# Tuning a minibinder against a DUF488 domain-containing protein

The target is a DUF488 domain-containing protein from Flavobacteriales.

Target sequence: MKINLKRIYQAKENSDGFRILVDKIYPRGIKKENLDVDLWDKEIAPSDTLRKAFHASDDFETFKTSYWEELSGNPHTADFLQLLQGKEVITLLTASKDVNHCQLPILQEFIEASISKEPS

Starting minibinder: MKNYSEEEEERIRKERERRRIARNIRHLQRAFLRPIYERGLKAAKKMGGEARKELEKLAKIIYQSINKPLGEEARKAIRKLLKLIRKHQ

Structure prediction before any mutation:
Amino acid sequence: MKINLKRIYQAKENSDGFRILVDKIYPRGIKKENLDVDLWDKEIAPSDTLRKAFHASDDFETFKTSYWEELSGNPHTADFLQLLQGKEVITLLTASKDVNHCQLPILQEFIEASISKEPS
Amino acid sequence: MKNYSEEEEERIRKERERRRIARNIRHLQRAFLRPIYERGLKAAKKMGGEARKELEKLAKIIYQSINKPLGEEARKAIRKLLKLIRKHQ
């Protein structure tokens, strides 16, 4: 499985595969009819409390730790991961300006750890 | 007839897969929480007074959550414990 990280405001590409928006808040400036995603999964996104705490502190290590515990404790997580089974390419999307300083790389690592337990 | 059998086999396969994924998630939770709770206890031994009591309380909450879904209390405890440890590094 290949996992891409993109902003929701970037143009959709055929190479994106299955497109998932992972934000609690609907992206500004995009009408519902123009939201070009295969899934908007609000339940897998970081809680509002965690998002606000990270915005205030800019402490990525605490954010990563806290987001992992939210993911592992969320009963929806198993259903989310099951949906990803068999997909060759997925693209995780966010409205955040920096896709490498947000929940996306953390969620990517969690997906990879959760789906594959066997050494390559 | 074969279609019913194939649908039932796929349903069973999907349920086994979901249970396997759920077990992996619980294993990851335990592997993730155990070092945090142990760091809390280790750090508490280097502290005194109210700071030690607070760390031990937070570590206990985390330990009690190690084999069950994380509630909001446990999530807050994890965040507070890590913040407190980093302040005293």

All structures and binding outcomes here are computed predictions, not laboratory measurements.

## 1. Arg86→Gln

Q: Arg86, in the binder's third helix, forms a salt bridge with the target's Asp59. What happens with neutral Gln?

A: Predicted binding is about the same, so the starting design remains the current lead. The candidate's placement is uncertain, but the tie suggests this charge is dispensable.

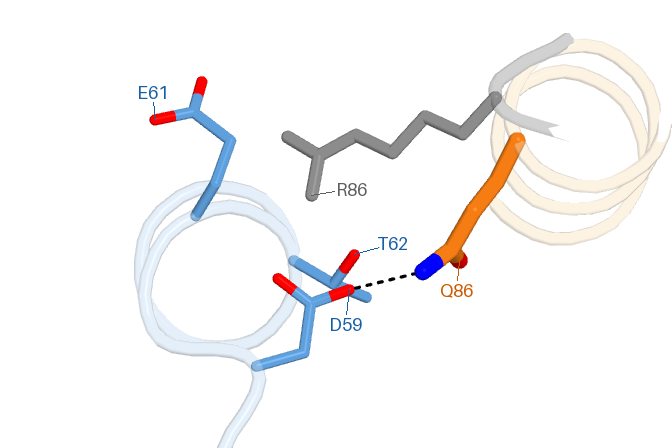
Arg86→Gln near the target's Asp59, Glu61 and Thr62, with the old side chain gray, the new one orange and target residues blue. The close-ups each come from a single predicted structure, whose polar contacts are dashed; some don't hold up in repeat predictions, and the text doesn't count them.

## 2. Arg18→Phe, Asn24→Asp, Arg86→Val

Q: In the binder's first helix, Arg18 pairs with the target's Asp79, while Asn24 hydrogen-bonds to the target's Ser114 backbone and touches Lys117. How does replacing both, along with Arg86, fare?

A: The candidate scores below the current lead and has no reliable docked structure. Lost polar interactions could be responsible, though no single mutation can be blamed.

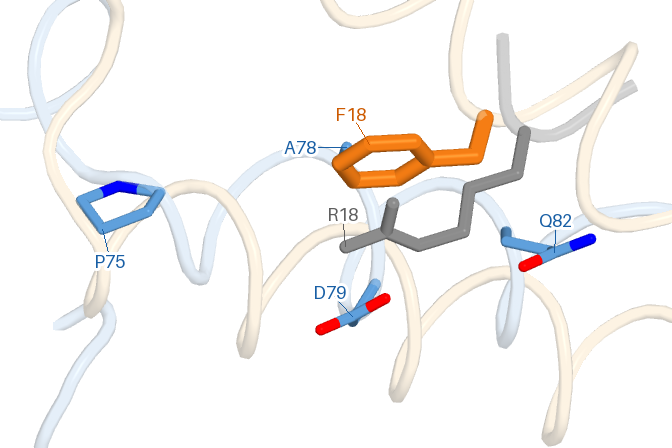
Arg18→Phe, overlaid on the earlier pose, near the target's Ala78, Asp79 and Gln82.

## 3. Ile25→Thr, Leu70→Ser

Q: Binder Ile25 rests against the target's Ser72, Thr77, Ala78 and Leu81, and Leu70, in a binder loop, touches the target's Glu69. What do smaller, polar residues do?

A: They are expected to hurt. The new contacts are unclear, but the pair plausibly gives up useful nonpolar surface.

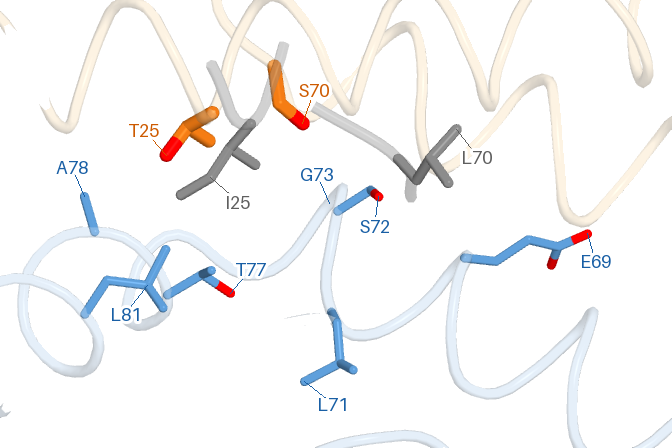
Ile25→Thr and Leu70→Ser with the target's Glu69, Ser72, Thr77, Ala78 and Leu81.

## 4. Leu28→Ala

Q: Leu28, in the binder's first helix, meets the target's Phe110, Ala113 and Ser114. What if it shrinks to Ala?

A: This candidate is predicted to bind more tightly and becomes the current lead. Ala28 touches only Ala113. Binder Phe32 trades the target's Glu69 for Lys64, and binder Ile78 reaches the target's Thr65. A smaller side chain may let the helices settle more comfortably.

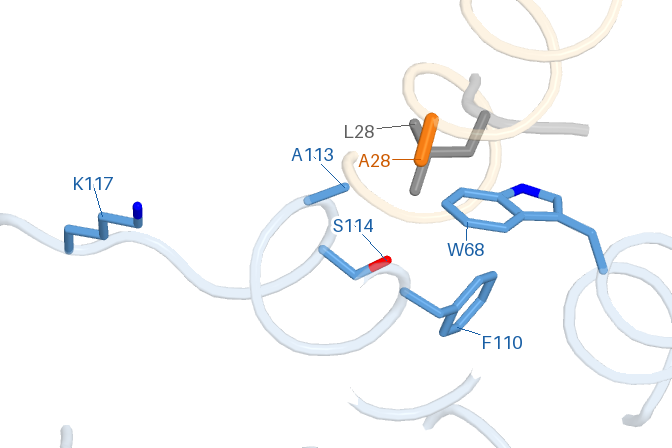
Leu28→Ala beside the target's Trp68, Phe110, Ala113 and Ser114.

## 5. Arg18→Gly

Q: Binder Arg18 still pairs with the target's Asp79. What comes of removing its side chain?

A: Predicted binding is much weaker, with no dependable pose. Gly cannot form the salt bridge and also tends to destabilize helices, so either effect could contribute.

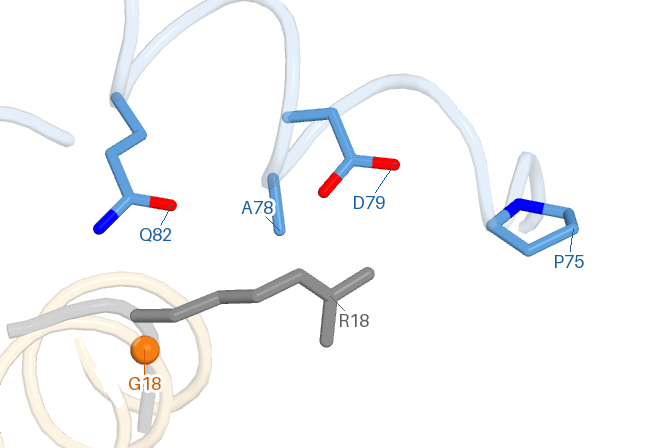
Arg18→Gly, overlaid on the earlier pose, near the target's Pro75, Ala78 and Asp79.

## 6. Ile21→His

Q: Ile21, in the binder's first helix, lies against the target's Ala78, Leu81, Gln82 and Gln85. How does His do here?

A: It scores far below the current lead, and its position on the target is unresolved. A flat, polar ring probably suits the surface around Leu81 less well than an aliphatic chain.

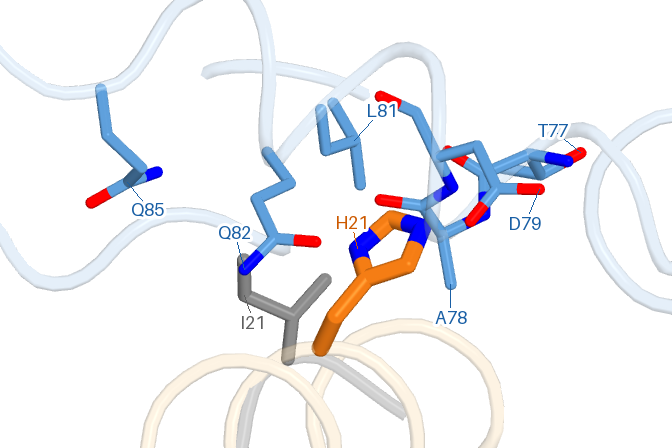
Ile21→His, overlaid on the earlier pose, with the target's Ala78, Leu81, Gln82 and Gln85.

## 7. Glu17→Arg, Arg39→Glu, Arg86→Lys

Q: Binder Glu17 hydrogen-bonds to the target's Gln82 and touches Gln85. Binder Arg39 and Arg86 pair with the target's Glu61 and Asp59, respectively. What follows from two charge reversals and a conservative swap?

A: The candidate is predicted to bind more weakly, and no clear complex emerges. Glu39 might repel Glu61, but the mutations' effects cannot be separated.

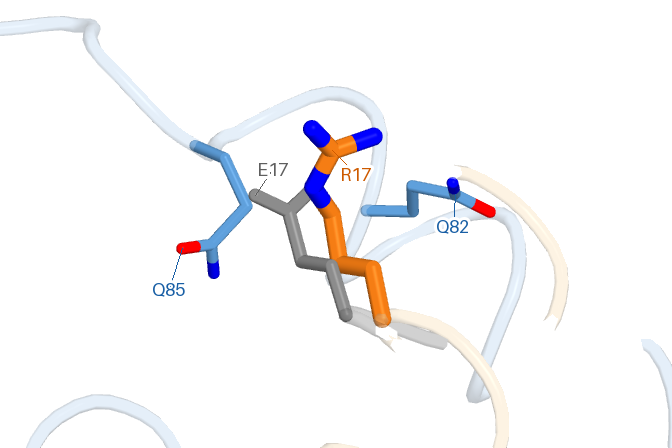
Glu17→Arg beside the target's Gln82 and Gln85.

## 8. Ala28→Tyr

Q: Binder Ala28 touches the target's Ala113. What does a large aromatic residue do here?

A: Tyr is expected to hurt badly. Its contacts are uncertain, but since Ala also outscores Leu, space here appears limited.

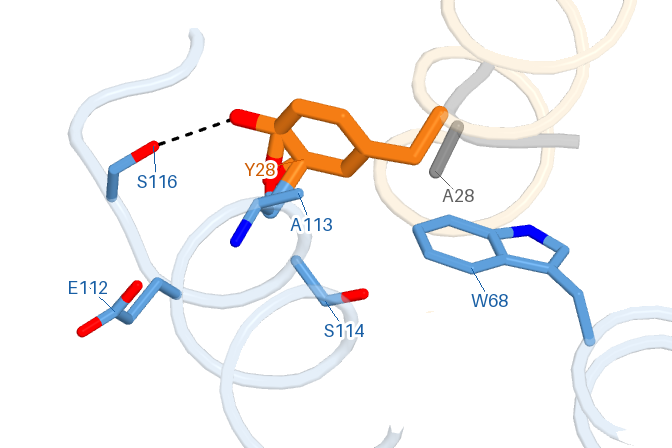
Ala28→Tyr near the target's Trp68, Ala113 and Ser114.

## 9. Arg18→Phe, Ile25→Gln

Q: Binder Arg18 pairs with the target's Asp79, and Ile25 now reaches the target's Phe110 as well as Ser72, Thr77, Ala78 and Leu81. What if Phe and Gln replace them?

A: The pair scores far below the current lead, without a trustworthy pose. Removing a salt bridge and putting an amide into a largely nonpolar site may both be costly.

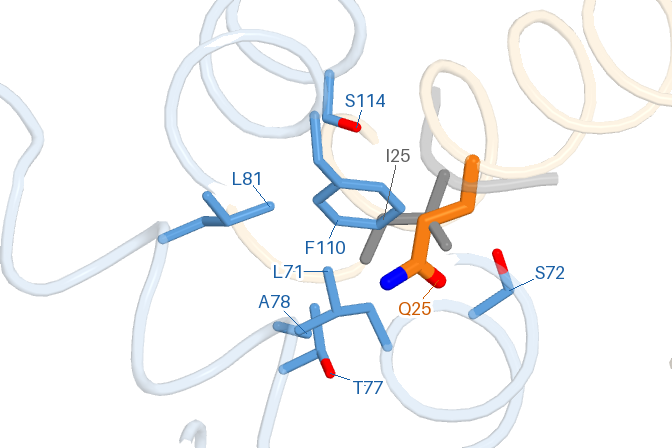
Ile25→Gln, overlaid on the earlier pose, among the target's Ser72, Thr77, Ala78, Leu81 and Phe110.

## 10. Arg75→Lys

Q: Arg75, in the binder's third helix, leans on the target's Glu69. Does it matter which positive residue sits here?

A: Lys is predicted to bind more tightly, and this candidate becomes the current lead. It touches the same Glu69, so the contacts do not explain the gain.

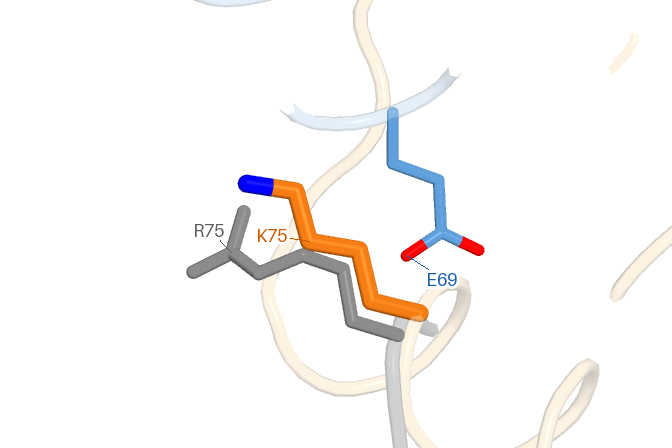
Arg75→Lys next to the target's Glu69.

## 11. Arg18→Trp

Q: Besides pairing with the target's Asp79, binder Arg18 now touches Ala78 and hydrogen-bonds to the Pro75 backbone there. How does Trp compare?

A: Predicted binding drops sharply, and the docking is unreliable. With both tiny Gly and bulky Trp scoring poorly, Arg's charge and hydrogen bonding probably matter more than size.

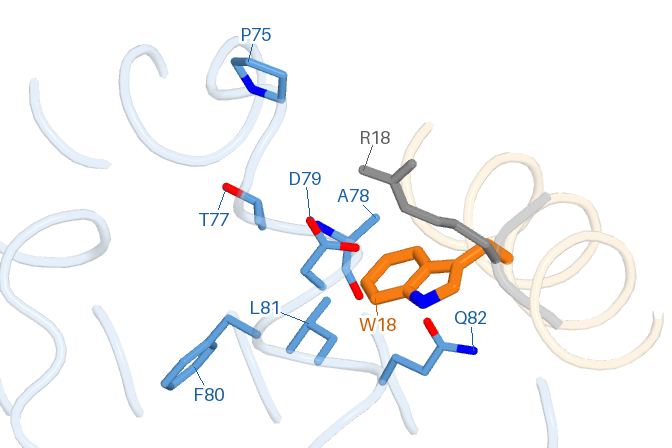
Arg18→Trp, overlaid on the earlier pose, near the target's Pro75, Ala78 and Asp79.

## 12. Ile25→Leu

Q: Binder Ile25 sits among the target's Ser72, Thr77, Ala78, Leu81 and Phe110. What happens with its isomer, Leu?

A: The candidate is predicted to bind much more weakly and cannot be placed with confidence. Leu is similarly hydrophobic but branches farther from the backbone, suggesting that this site selects for shape too.

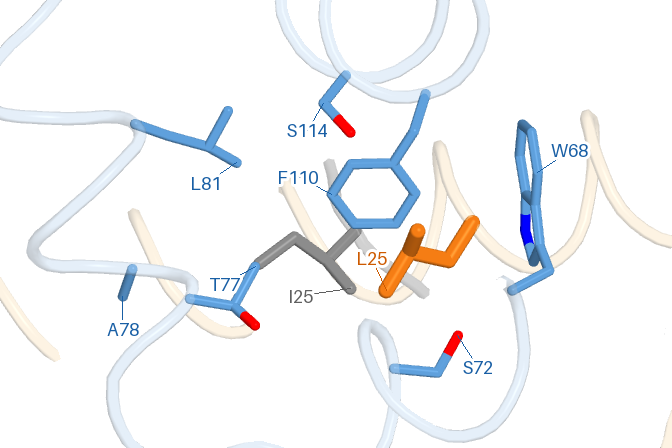
Ile25→Leu among the target's Ser72, Thr77, Ala78, Leu81 and Phe110.

## 13. Arg23→Tyr, Ala28→Gln

Q: Binder Arg23 has no consistent target contact, while Ala28 touches the target's Ala113. How do Tyr and Gln fare together?

A: They score far below the current lead, leaving the binding arrangement uncertain. Crowding at position 28 would fit the earlier results, although Tyr23 may contribute.

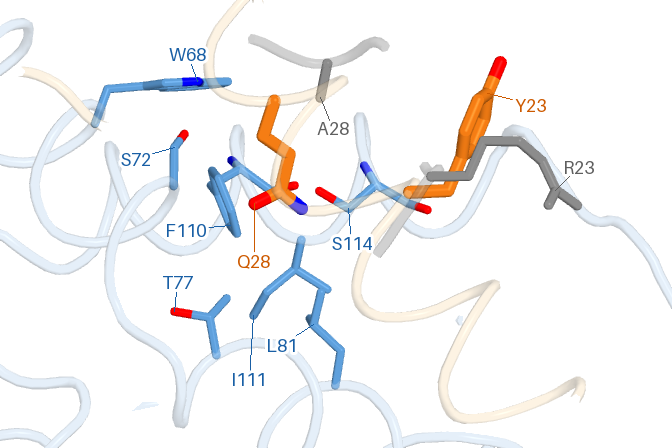
Ala28→Gln and Arg23→Tyr, overlaid on the earlier pose, with the target's Trp68, Phe110 and Ser114.

## 14. Glu17→Arg, Lys75→Arg

Q: Binder Glu17 hydrogen-bonds to the target's Gln82, and binder Lys75 touches the target's Glu69. What does Arg at both positions do?

A: It is expected to hurt. Arg17 touches Gln82 without the hydrogen bond, and binder Leu82 loses the target's Thr65. Arg75 forms a salt bridge with Glu69, yet it already scored below Lys on its own, so the reversion may explain some of the drop.

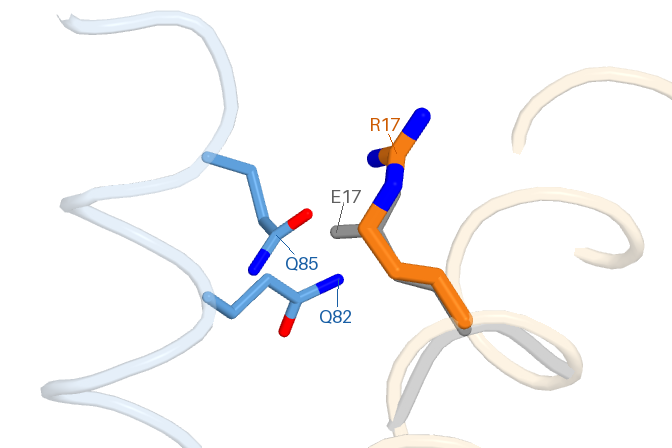
Glu17→Arg near the target's Gln82 and Gln85.

## 15. Ile21→Val

Q: Binder Ile21 covers the target's Ala78, Leu81, Gln82 and Gln85. What is the effect of trimming one carbon?

A: Val is predicted to bind much more weakly, with no settled pose. It keeps Ile's branching and nonpolar character, so it may simply be too short.

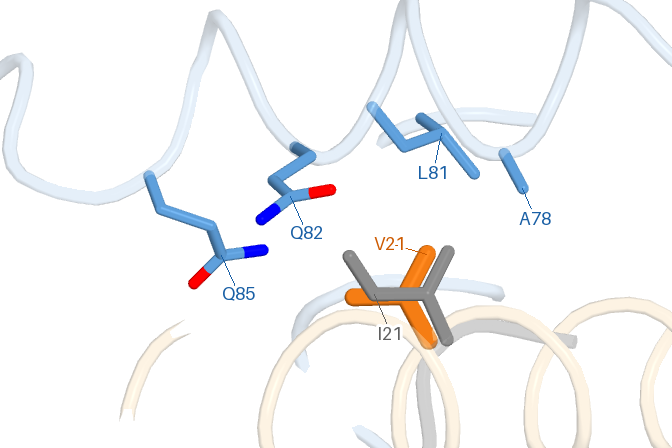
Ile21→Val facing the target's Ala78, Leu81, Gln82 and Gln85.

## 16. Arg39→Ala

Q: Arg39, in the binder's first helix, forms a salt bridge with the target's Glu61. What changes with Ala?

A: The candidate scores below the current lead. Ala39 makes no lasting target contact, and binder Leu82 also loses Glu61. The salt bridge likely helps hold this end of the interface together.

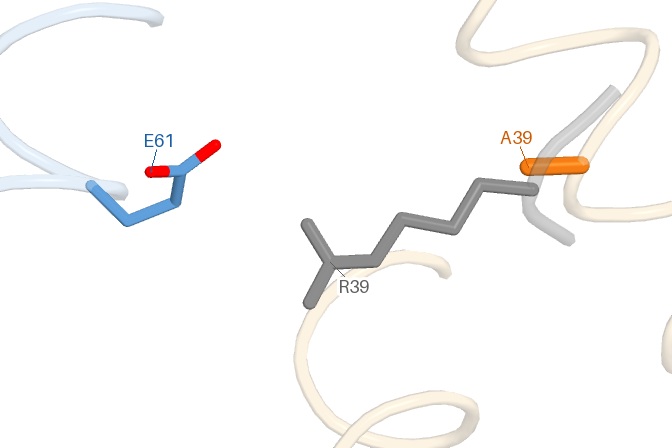
Arg39→Ala opposite the target's Glu61.

## 17. Glu17→Gln, Ile21→Leu

Q: Binder Glu17 hydrogen-bonds to the target's Gln82, and Ile21 contacts the target's Ala78, Leu81, Gln82 and Gln85. How do two size-preserving mutations fare?

A: Together they are expected to help, and the candidate becomes the current lead. Gln17 keeps the hydrogen bond and touches Gln85, while Leu21 retains all of Ile's partners except Ala78. Leu may supply the nonpolar reach that Val lacks, but neither mutation can take sole credit.

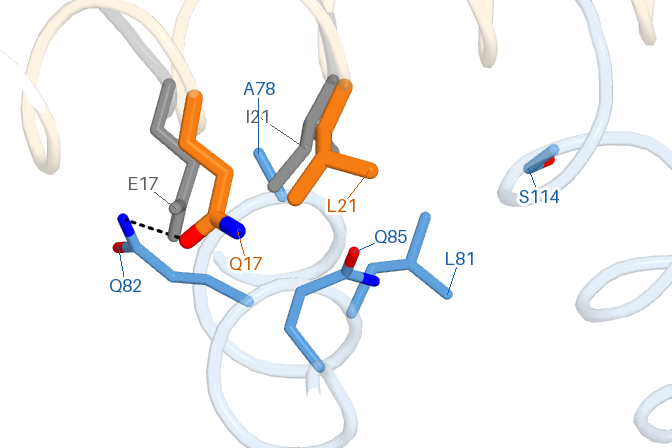
Ile21→Leu and Glu17→Gln with the target's Ala78, Leu81, Gln82 and Gln85.

## 18. Ile78→Glu

Q: Ile78, in the binder's third helix, only grazes the target's Thr65 and Glu69. What does an acidic residue do here?

A: Predicted binding weakens. Glu78 rests on Thr65 but sits close to Glu69, where like charges probably repel. Binder Asn24 and His27 also lose the target's Lys117, and binder Leu82 loses the target's Glu61.

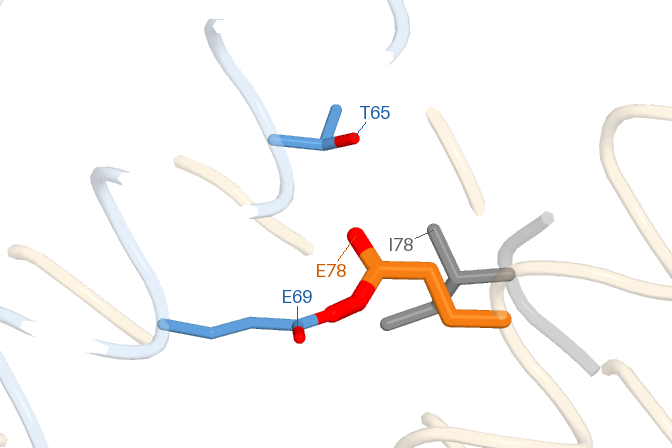
Ile78→Glu near the target's Thr65 and Glu69.

## 19. Phe32→Met, Leu33→Met, Leu70→Gly

Q: In the binder's first helix, Phe32 lies on the target's Lys64, Thr65 and Trp68, while Leu33 has no regular target contact. Binder Leu70 touches the target's Glu69. What do two methionines and a loop glycine do?

A: The candidate is predicted to bind much more tightly and becomes the current lead. Met32 rests on Trp68, Met33 reaches Thr65 and Glu69, and Gly70 hydrogen-bonds to Glu69 through its backbone.

Binder Ala28 leaves the target's Ala113 for Trp68, adding a backbone hydrogen bond, and binder Arg18 gains the target's Gln82. Binder Asn24 and His27 lose the target's Lys117. Flexible methionines and a less bulky loop may allow a closer fit, though their individual contributions are unknown.

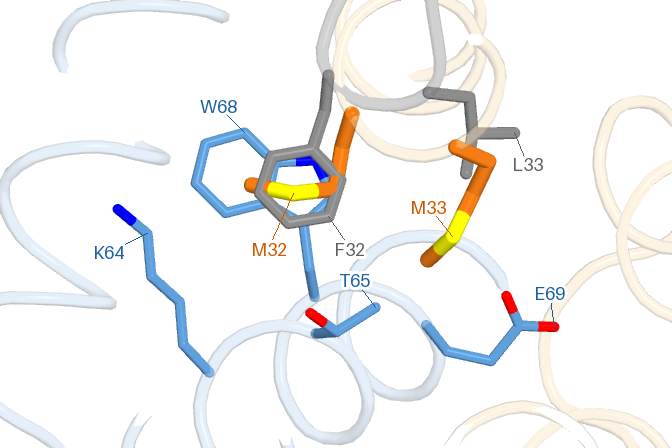
Phe32→Met and Leu33→Met beside the target's Lys64, Thr65, Trp68 and Glu69.

## What this target wants from a binder

Candidate 19 is the best overall. It carries Glu17→Gln, Ile21→Leu, Leu28→Ala, Phe32→Met, Leu33→Met, Leu70→Gly and Arg75→Lys, and scores far above the start, with a confidently predicted interface.

Final minibinder: MKNYSEEEEERIRKERQRRRLARNIRHAQRAMMRPIYERGLKAAKKMGGEARKELEKLAKIIYQSINKPGGEEAKKAIRKLLKLIRKHQ

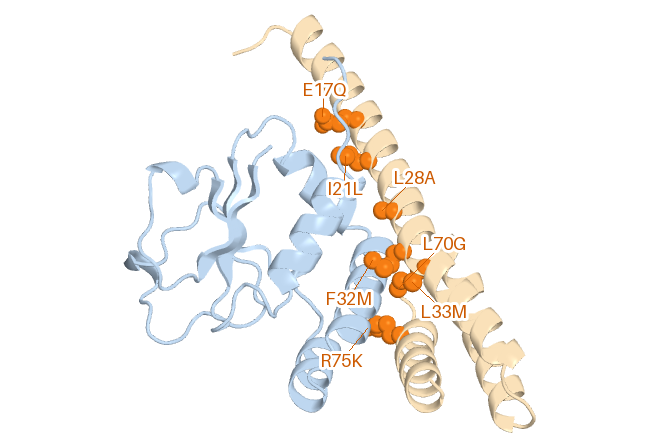
The final complex, with the target pale blue, the binder pale orange and side chains that differ from the start as orange spheres.

Along the binder's first helix, the predictions favor Arg18 against the target's Asp79, a full-sized aliphatic residue (Leu or Ile) at 21 against the target's Leu81, and specifically Ile at 25 near the target's Leu81 and Phe110. They also favor small Ala at 28 beside the target's Trp68, and Arg39 opposite the target's Glu61.

Binder Gln17 is favored in combination with Leu21, and Met32, Met33 and Gly70 as a set around the target's Trp68 and Glu69. In the binder's third helix, Lys is preferred to Arg at 75 and ends up paired with the target's Glu70. The charge at binder position 86 appears less important, though it was removed on its own only in the starting design.

The predictions argue against losing Arg at binder positions 18 or 39, shortening 21 or making it polar, adding bulk at 28, and placing an acid at 78 near the target's Glu69. Even mutations as conservative as Ile21→Val and Ile25→Leu carry a large predicted cost.